# Fitting a minibinder to ClpS

A methionine near the start of a helix marks this site on ClpS, the ATP-dependent Clp protease adapter protein from Planctomycetota. Around it lie an acidic loop, a largely hydrophobic helix face and a second, polar loop.

The target sequence: MGRTPFLSNAGVTTKPKPVEETHTRHLPPYNVILENDDDHSMQFVVEVLCKALSVAVERAVAFMLEAHESGRAVVWTGPKEVAELKLEQIQTFHEVRQSDGKKLGPVGCTIEPAPGP

The starting 75-residue minibinder: MSKKERRKIERNVKILRAHLEEAKRRLREGGDEEAIRRAERSMERLERAVREGASSTEALRALIAFYMLLLRALQ

Folding the sequences together gives this model.
């Protein structure tokens, strides 16, 4: 079942390729970091975390509390390419501030290699 | 509580108070009146705690408790 350039739409699935070899067995996992956020409503942050991380509201609230107390919270850890995907998903959401209708920037979030401590 | 932390907490209290008032308006659509009443008491405790200088952690925990009650009332 080979791939043919001329008939590529003939029911043969394409395999998108990761562009990087960041999943090597000895590379560290990556942390997704929620930063303390002064601009966004609590409700917005919680909703973004639930959607992007597939966690219950209780878990998302705990992350937000930790970020408030410590300045940052690790909200996910795993392979680099998945952490990058989650970061992108989080950054897709933009809150419209009710007081002036301004579209805010994304929730403060970064990724970094683990182990962090 | 620092000025920055107080400002953050007060901003979120205002936002959630507005949502609570919206939820009260929706009571006529079959909302859970008991949940709304509990949410109002929780919001009042939160507003008082912020005025009286609660730590930012205590204020945030109260804010979270209110948010969870509001979510249940809107279901």
């Amino acid at each position: 079942m080979g791939r043919t350039p001329f008939l590529s739409n003939a029911g043969v699935t394409t395999k998108p390729k990761p562009v990087e070899e960041t999943h090597t067995r000895h590379l560290p996992p990556y942390n997704v970091i929620l930063e303390n956020d002064d601009d966004h409503s609590m409700q917005f942050v919680v909703e973004v975390l639930c959607k992007a991380l597939s966690v219950a509201v209780e878990r998302a609230v705990a992350f937000m509390l930790e970020a408030h107390e410590s300045g940052r919270a690790v909200v996910w850890t795993g392979p680099k390419e998945v952490a990058e995907l989650k970061l992108e998903q989080i950054q897709t959401f933009h809150e419209v501030r009710q007081s002036d209708g301004k579209k805010l920037g994304p929730v403060g979030c970064t990724i970094e290699p683990a182990p962090g401590p | 509580m620092s000025k920055k932390e107080r400002r953050k907490i007060e901003r979120n209290v205002k936002i959630l108070r507005a949502h609570l008032e919206e939820a009260k308006r929706r009571l006529r659509e079959g909302g859970d009146e008991e949940a709304i009443r509990r949410a109002e008491r929780s919001m009042e405790r939160l507003e008082r705690a912020v005025r009286e200088g609660a730590s930012s952690t205590e204020a945030l925990r109260a804010l979270i408790a209110f948010y969870m009650l509001l979510l249940r009332a809107l279901q």

The binder meets ClpS with its first and third helices, and each round mutates the current lead, the best binder so far. All structures and outcomes here are computed predictions about the interface, not measurements.

## Round 1: Lys4Glu

Binder Lys4, in helix 1, forms a salt bridge with target Asp38. What does Lys4Glu do to complex formation?

Complex formation is predicted to be strongly disfavoured. No reliable binding arrangement emerges, probably because attraction to the acidic loop turns into repulsion.

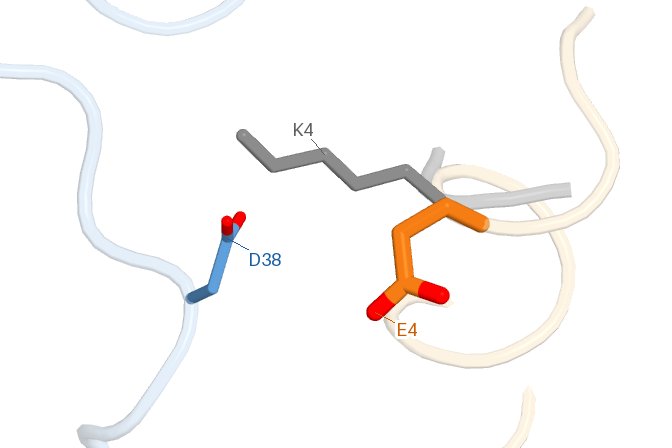
Lys4Glu overlaid on the earlier pose near target Asp38, with the old side chain gray, the new one orange and target residues blue. Each close-up shows one of several predicted models, with close polar atoms joined by dashes; the text goes by what most predictions agree on, which may be fewer bonds.

## Round 2: Arg11Glu, Ile15Val and Leu63Ala

In binder helix 1, Arg11 hydrogen-bonds to the backbone of target Asp38 and Ile15 rests against target Ser41. Leu63, in helix 3, grazes target Met42. Is it true that these three mutations change binding very little?

No, predicted binding deteriorates. The variant's placement is uncertain, and no single mutation can be blamed.

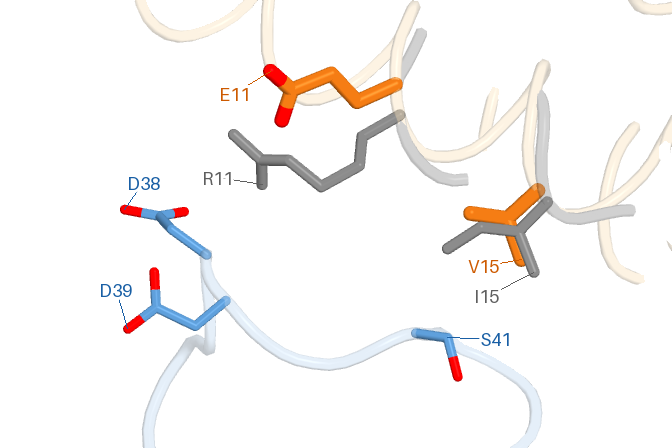
Arg11Glu and Ile15Val overlaid on the earlier pose near target Asp38, Asp39 and Ser41.

## Round 3: Lys3Glu, Arg11Glu and Leu63Ala

Arg11Glu and Leu63Ala return with Lys3Glu, at a helix 1 position without lasting target contact. Can this variant out-bind the current lead?

No, it is predicted to fall short, with no dependable pose. Two positive-to-negative swaps may suit the acidic loop poorly.

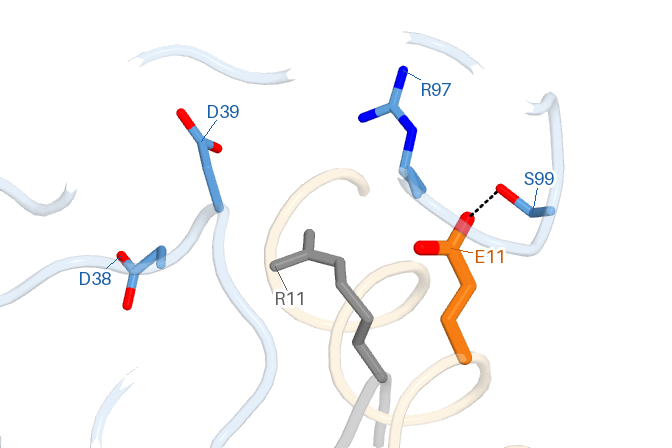
Arg11Glu with target Asp38, Asp39, Arg97 and Ser99.

## Round 4: Arg61Phe

Binder Arg61, in helix 3, lies against target Leu65. Does Arg61Phe hurt or help?

It hurts predicted binding and leaves the pose unresolved. With target Glu69 nearby, a flexible, positive side chain may fit better than a rigid ring.

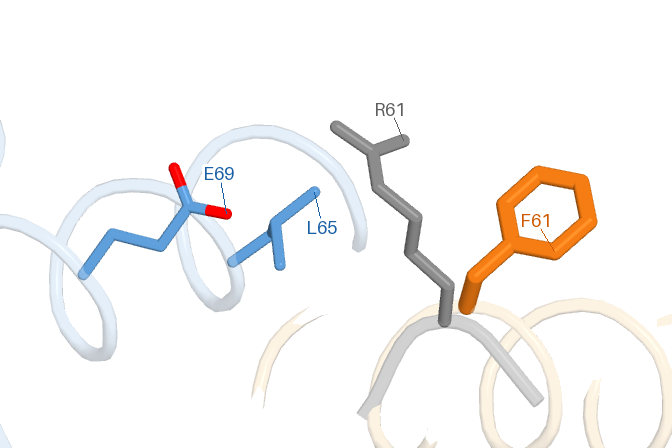
Arg61Phe overlaid on the earlier pose near target Leu65 and Glu69.

## Round 5: Met43Phe

Binder Met43 sits in helix 2 and has no consistent contact with ClpS. How does Met43Phe affect complex formation?

Complex formation is predicted to be strongly favoured, and this variant becomes the current lead. Phe43 also stays off the target, while binder Lys8 loses its hydrogen bond to target Asn36. These contacts do not explain the gain, though altered packing within the binder might.

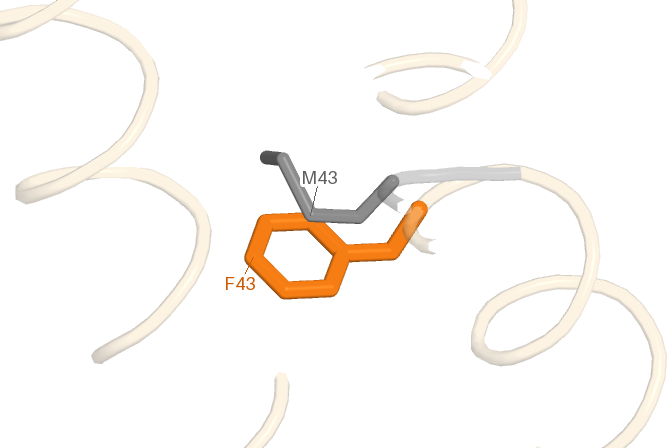
Met43Phe, with no target residue close enough to draw.

## Round 6: Leu60Ser

Binder Leu60, in helix 3, nestles against target Leu65 and His68. Is it true that Leu60Ser makes little difference?

No, predicted binding deteriorates sharply. No convincing complex forms, likely because small, polar serine cannot replace leucine's hydrophobic bulk.

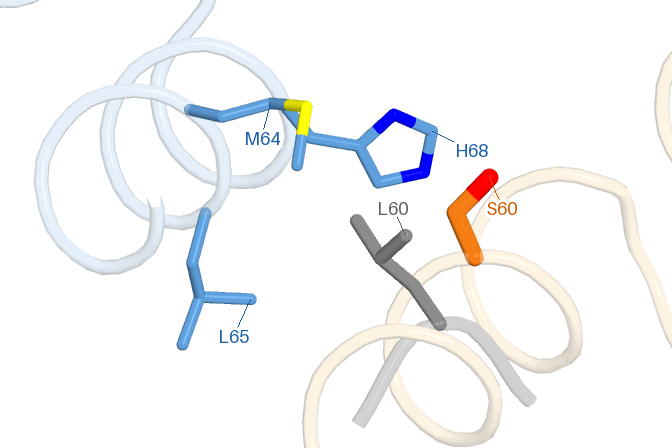
Leu60Ser with target Met64, Leu65 and His68.

## Round 7: Ile15Val

Binder Ile15 now only brushes target Ser41 and Gln43. Can Ile15Val alone out-bind the current lead?

No, it is predicted to fall far short. Valine lightly touches target Gln43 and Gln98, and binder Arg11 loses its hydrogen bond to the backbone of target Asp39. The shorter side chain may shift how helix 1 sits.

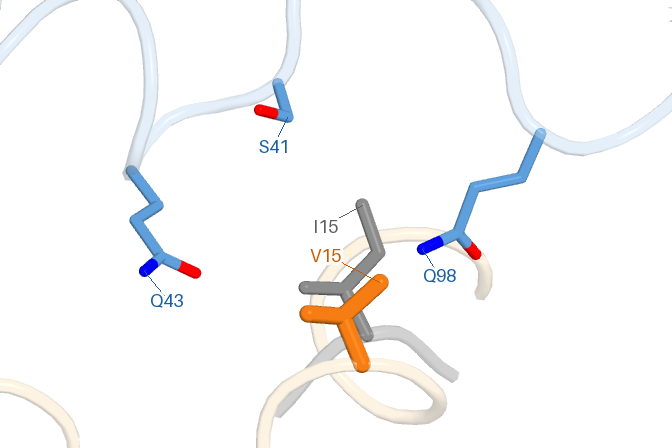
Ile15Val with target Ser41, Gln43 and Gln98.

## Round 8: Ser56Tyr, Ile64Phe and Tyr67Ser

Along binder helix 3, Ser56 hydrogen-bonds to target His68, Ile64 meets target Val61 and Met64, and Tyr67 covers target Met42, Gln43, Val46 and Val61. Do these mutations together hurt or help?

They hurt predicted binding badly, leaving no trustworthy pose. Crowding from two new rings or the loss of Tyr67's broad contact could be responsible.

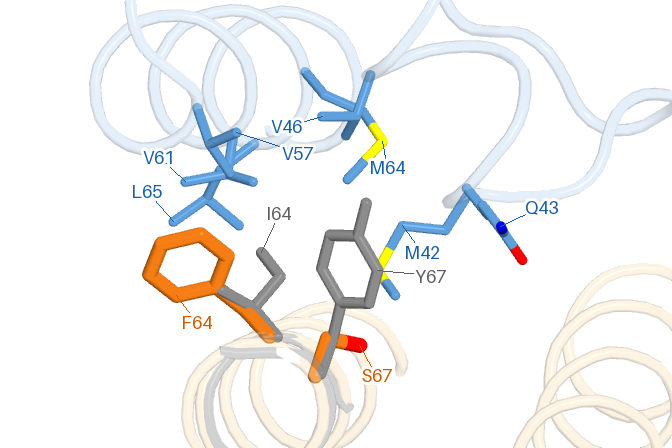
Ile64Phe and Tyr67Ser overlaid on the earlier pose near target Met42, Gln43, Val46, Val61 and Met64.

## Round 9: Leu16Lys

Binder Leu16, in helix 1, presses on target Met42. What does Leu16Lys mean for complex formation?

It is predicted to be strongly disfavoured, and the binder finds no clear position. Burying a charge against methionine is probably costly.

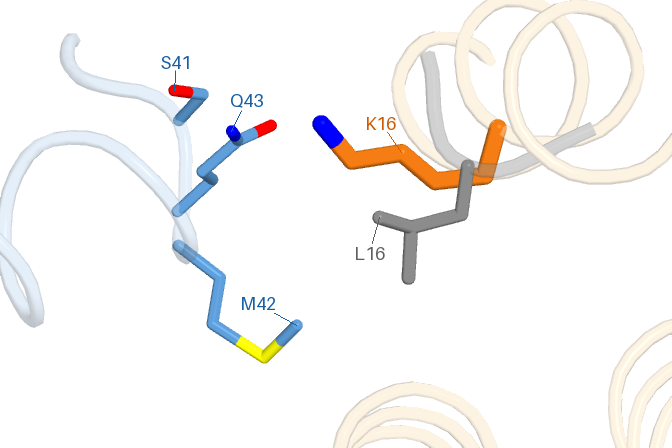
Leu16Lys overlaid on the earlier pose near target Ser41, Met42 and Gln43.

## Round 10: Arg11Glu, Ile15Val and Leu63Ala

With Phe43 in the binder, Arg11 hydrogen-bonds to the target backbone at Asp39 and His40, Ile15 skims target Ser41 and Gln43, and Leu63 leans on target Met42. Is it true that this trio of mutations now changes little?

No, predicted binding improves greatly, and all three join the current lead. Glu11 lies against target Arg97 and hydrogen-bonds to the backbone of target Gln98 and Ser99, and to the Ser99 side chain. Binder Val15 and Lys14 also settle against this loop, while Ala63 only grazes target Met42.

Binder Thr57 leaves target Glu69 and replaces binder Ser56 in bonding to target His68, and binder His19 loses its hydrogen bond to target Gln43. Engaging the polar loop plausibly outweighs the losses. The same trio fares worse in round 2, so its benefit appears to depend on Phe43.

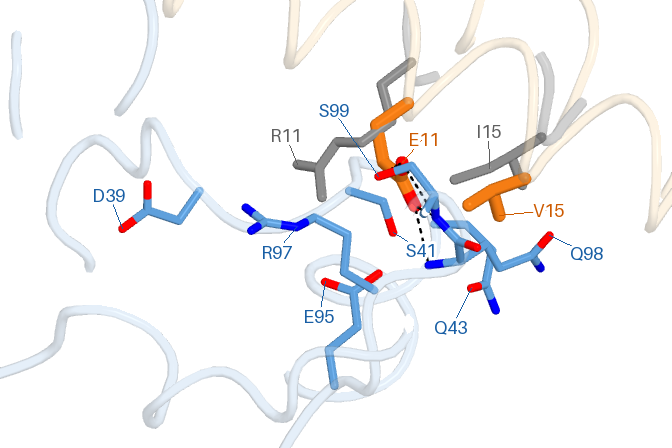
Arg11Glu and Ile15Val with target Asp39, Ser41, Gln43, Arg97, Gln98 and Ser99.

## Round 11: Ile64Val

Binder Ile64 now touches target Met42, Val61, Met64 and Leu65. Can Ile64Val out-bind the current lead?

No, the prediction is roughly a tie, so isoleucine stays. Valine keeps target Met42 and Val61, while binder Leu60 picks up target Met64, perhaps compensating.

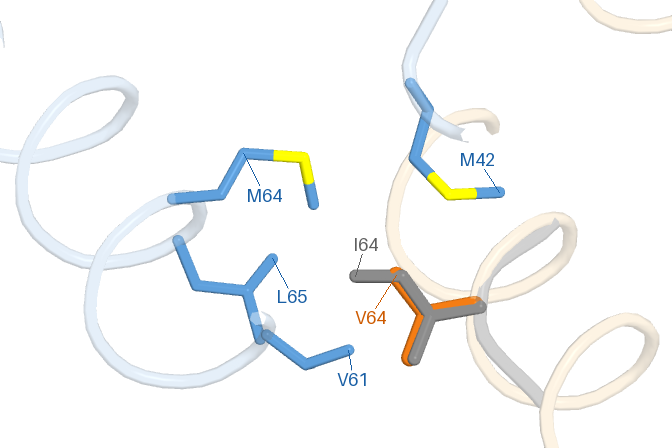
Ile64Val with target Met42, Val61, Met64 and Leu65.

## Round 12: Lys8Gly, Glu11Asp and Met68Val

Binder Lys8, in helix 1, hydrogen-bonds to the backbone of target Asp37 and rests on target Asp38. Binder Glu11 holds the polar loop, and Met68, in helix 3, meets target Val57 and Glu58. Does shortening all three hurt or help?

It hurts predicted binding severely, and no credible pose remains. Lost reach is a likely cause, though the three effects cannot be separated.

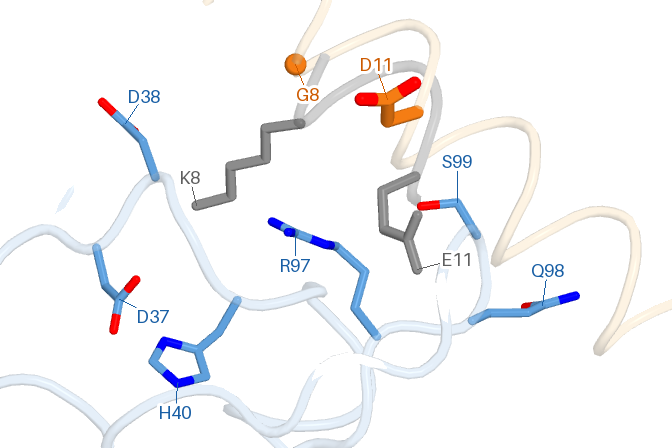
Glu11Asp and Lys8Gly with target Asp37, Asp38, His40, Arg97, Gln98 and Ser99.

## Round 13: Lys8Ala

Here only binder Lys8, the partner of target Asp37 and Asp38, changes. How does Lys8Ala affect complex formation?

Complex formation is predicted to be strongly disfavoured. Alanine still touches target Asp38 but loses the hydrogen bond. Binder Ser56 regains its bond to target His68, yet binder Lys4 stops packing against target Asp38, and binder Glu11 and Lys14 lose contacts with target Gln98. Lys8 may therefore steady helix 1 against both loops.

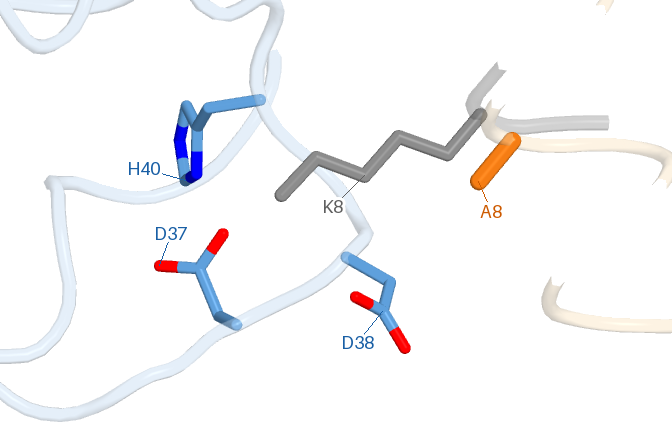
Lys8Ala with target Asp37, Asp38 and His40.

## Round 14: Lys8Tyr, Glu11Asn and Ser56Ala

Binder Lys8 and Glu11 each bond to a target loop, while Ser56 just reaches target His68. Is it true that these replacements hardly matter?

No, predicted binding deteriorates greatly. Tyr8 rests on target Asp38 without lysine's hydrogen bond, Asn11 makes no lasting contact, and Ala56 still brushes target His68. Binder Lys14 also leaves target Gln98 and Ser99, suggesting a looser hold on both loops.

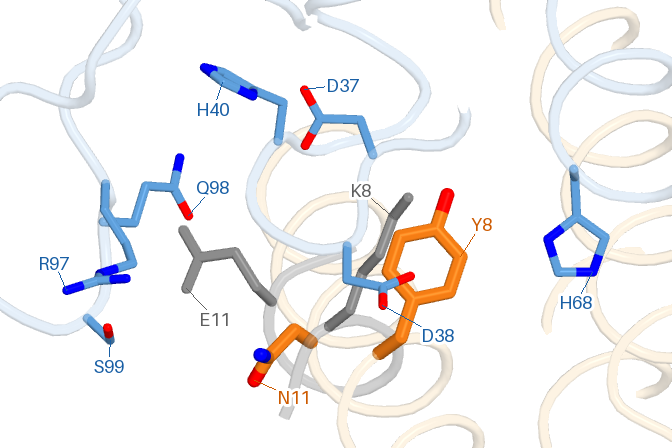
Lys8Tyr and Glu11Asn with target Asp37, Asp38, Arg97, Gln98 and Ser99.

## Round 15: Arg61Lys

Binder Arg61 touches target Leu65 and now forms a salt bridge with target Glu69. Can Arg61Lys out-bind the current lead?

No, it is predicted to come out about level, and arginine stays. Lysine keeps both contacts, presumably because it too is long and positive.

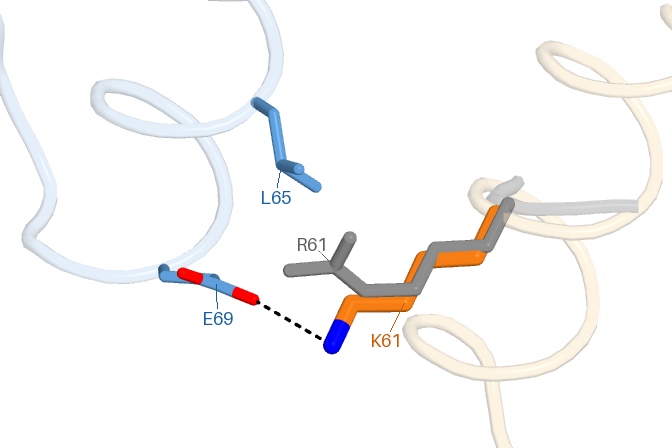
Arg61Lys with target Leu65 and Glu69.

## Round 16: Lys14Asn

Binder Lys14, in helix 1, lies along target Gln98 and Ser99. Does Lys14Asn hurt or help?

Neither, by prediction, so the current lead stands. Asn14 makes a backbone hydrogen bond to target Gln98, and binder Lys4 gains a salt bridge with target Asp38, possibly offsetting the lost packing.

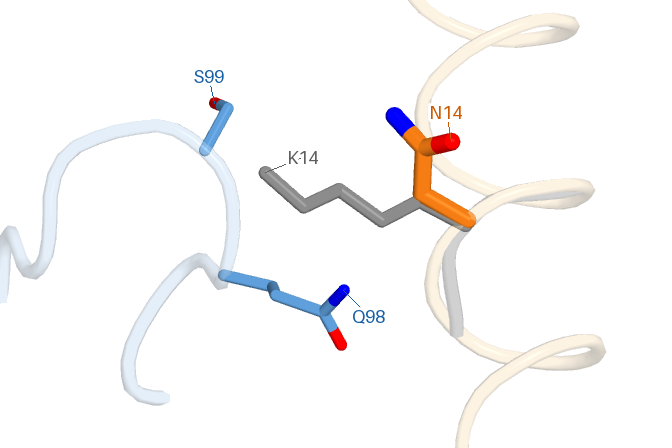
Lys14Asn with target Gln98 and Ser99.

## Round 17: Glu11Phe, Val15Arg and Leu60Arg

Binder Glu11 and Val15 contact the polar loop, and Leu60 sits among target Met42, Leu65 and His68. What do these mutations do to complex formation?

It is predicted to be heavily disfavoured, with no well-defined pose. Lost hydrogen bonds and bulky charges at hydrophobic positions could each contribute.

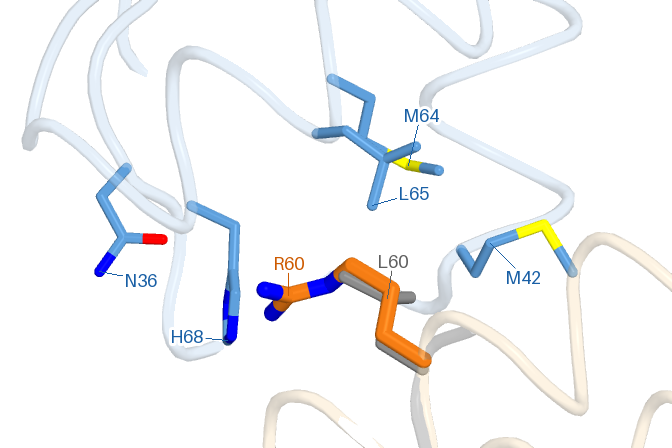
Leu60Arg overlaid on the earlier pose near target Asn36, Met42, Met64, Leu65 and His68.

## Round 18: Leu60Val

Leu60Val puts another hydrophobic residue where the binder's leucine meets target Met42, Leu65 and His68. Is it true that binding changes very little?

No, predicted binding deteriorates steeply, and the binder cannot be placed reliably. Taken with Leu60Ser, this suggests that the position needs leucine's reach as well as its hydrophobicity.

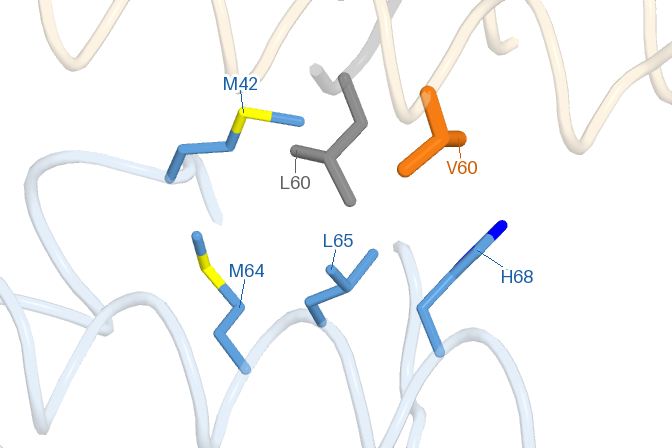
Leu60Val with target Met42, Met64, Leu65 and His68.

## What ClpS wants from a binder

The best design comes from round 10 and carries Arg11Glu, Ile15Val, Met43Phe and Leu63Ala. Its interface is confidently modelled, and its predicted binding is far better than that of the start.

Its sequence: MSKKERRKIEENVKVLRAHLEEAKRRLREGGDEEAIRRAERSFERLERAVREGASSTEALRAAIAFYMLLLRALQ

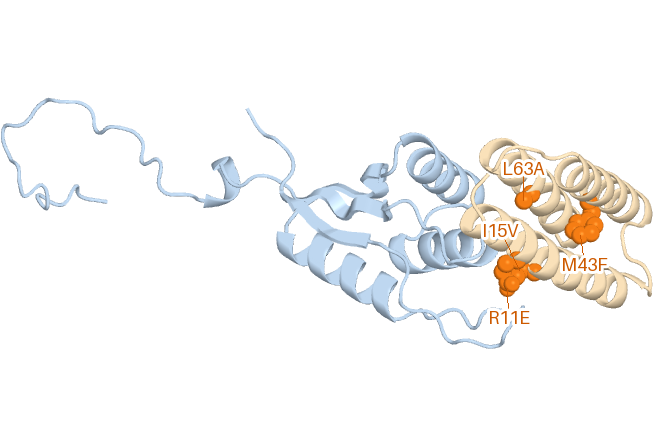
The whole final complex, with the target pale blue, the binder pale orange and side chains that differ from the start as orange spheres.

The predictions favour hydrophobic cover for target Met42 and the neighbouring helix face, especially leucines at binder positions 16 and 60. Position 64 accepts isoleucine or valine. Binder Tyr67, Met68 and Leu71 extend this surface, though none is tested alone.

Around that centre, they favour lysines at binder positions 4 and 8 facing the acidic loop, and arginine or lysine at 61 facing target Glu69. At the polar loop, binder position 14 takes lysine or asparagine, while Glu11 and Val15 are favoured as a set with Ala63, once Phe43 is in place away from the interface.

The predictions argue against a negative charge at binder position 4, lysine at 16, a smaller residue at 60, phenylalanine at 61, giving up Lys8's hydrogen bond, or making Ile15Val on its own.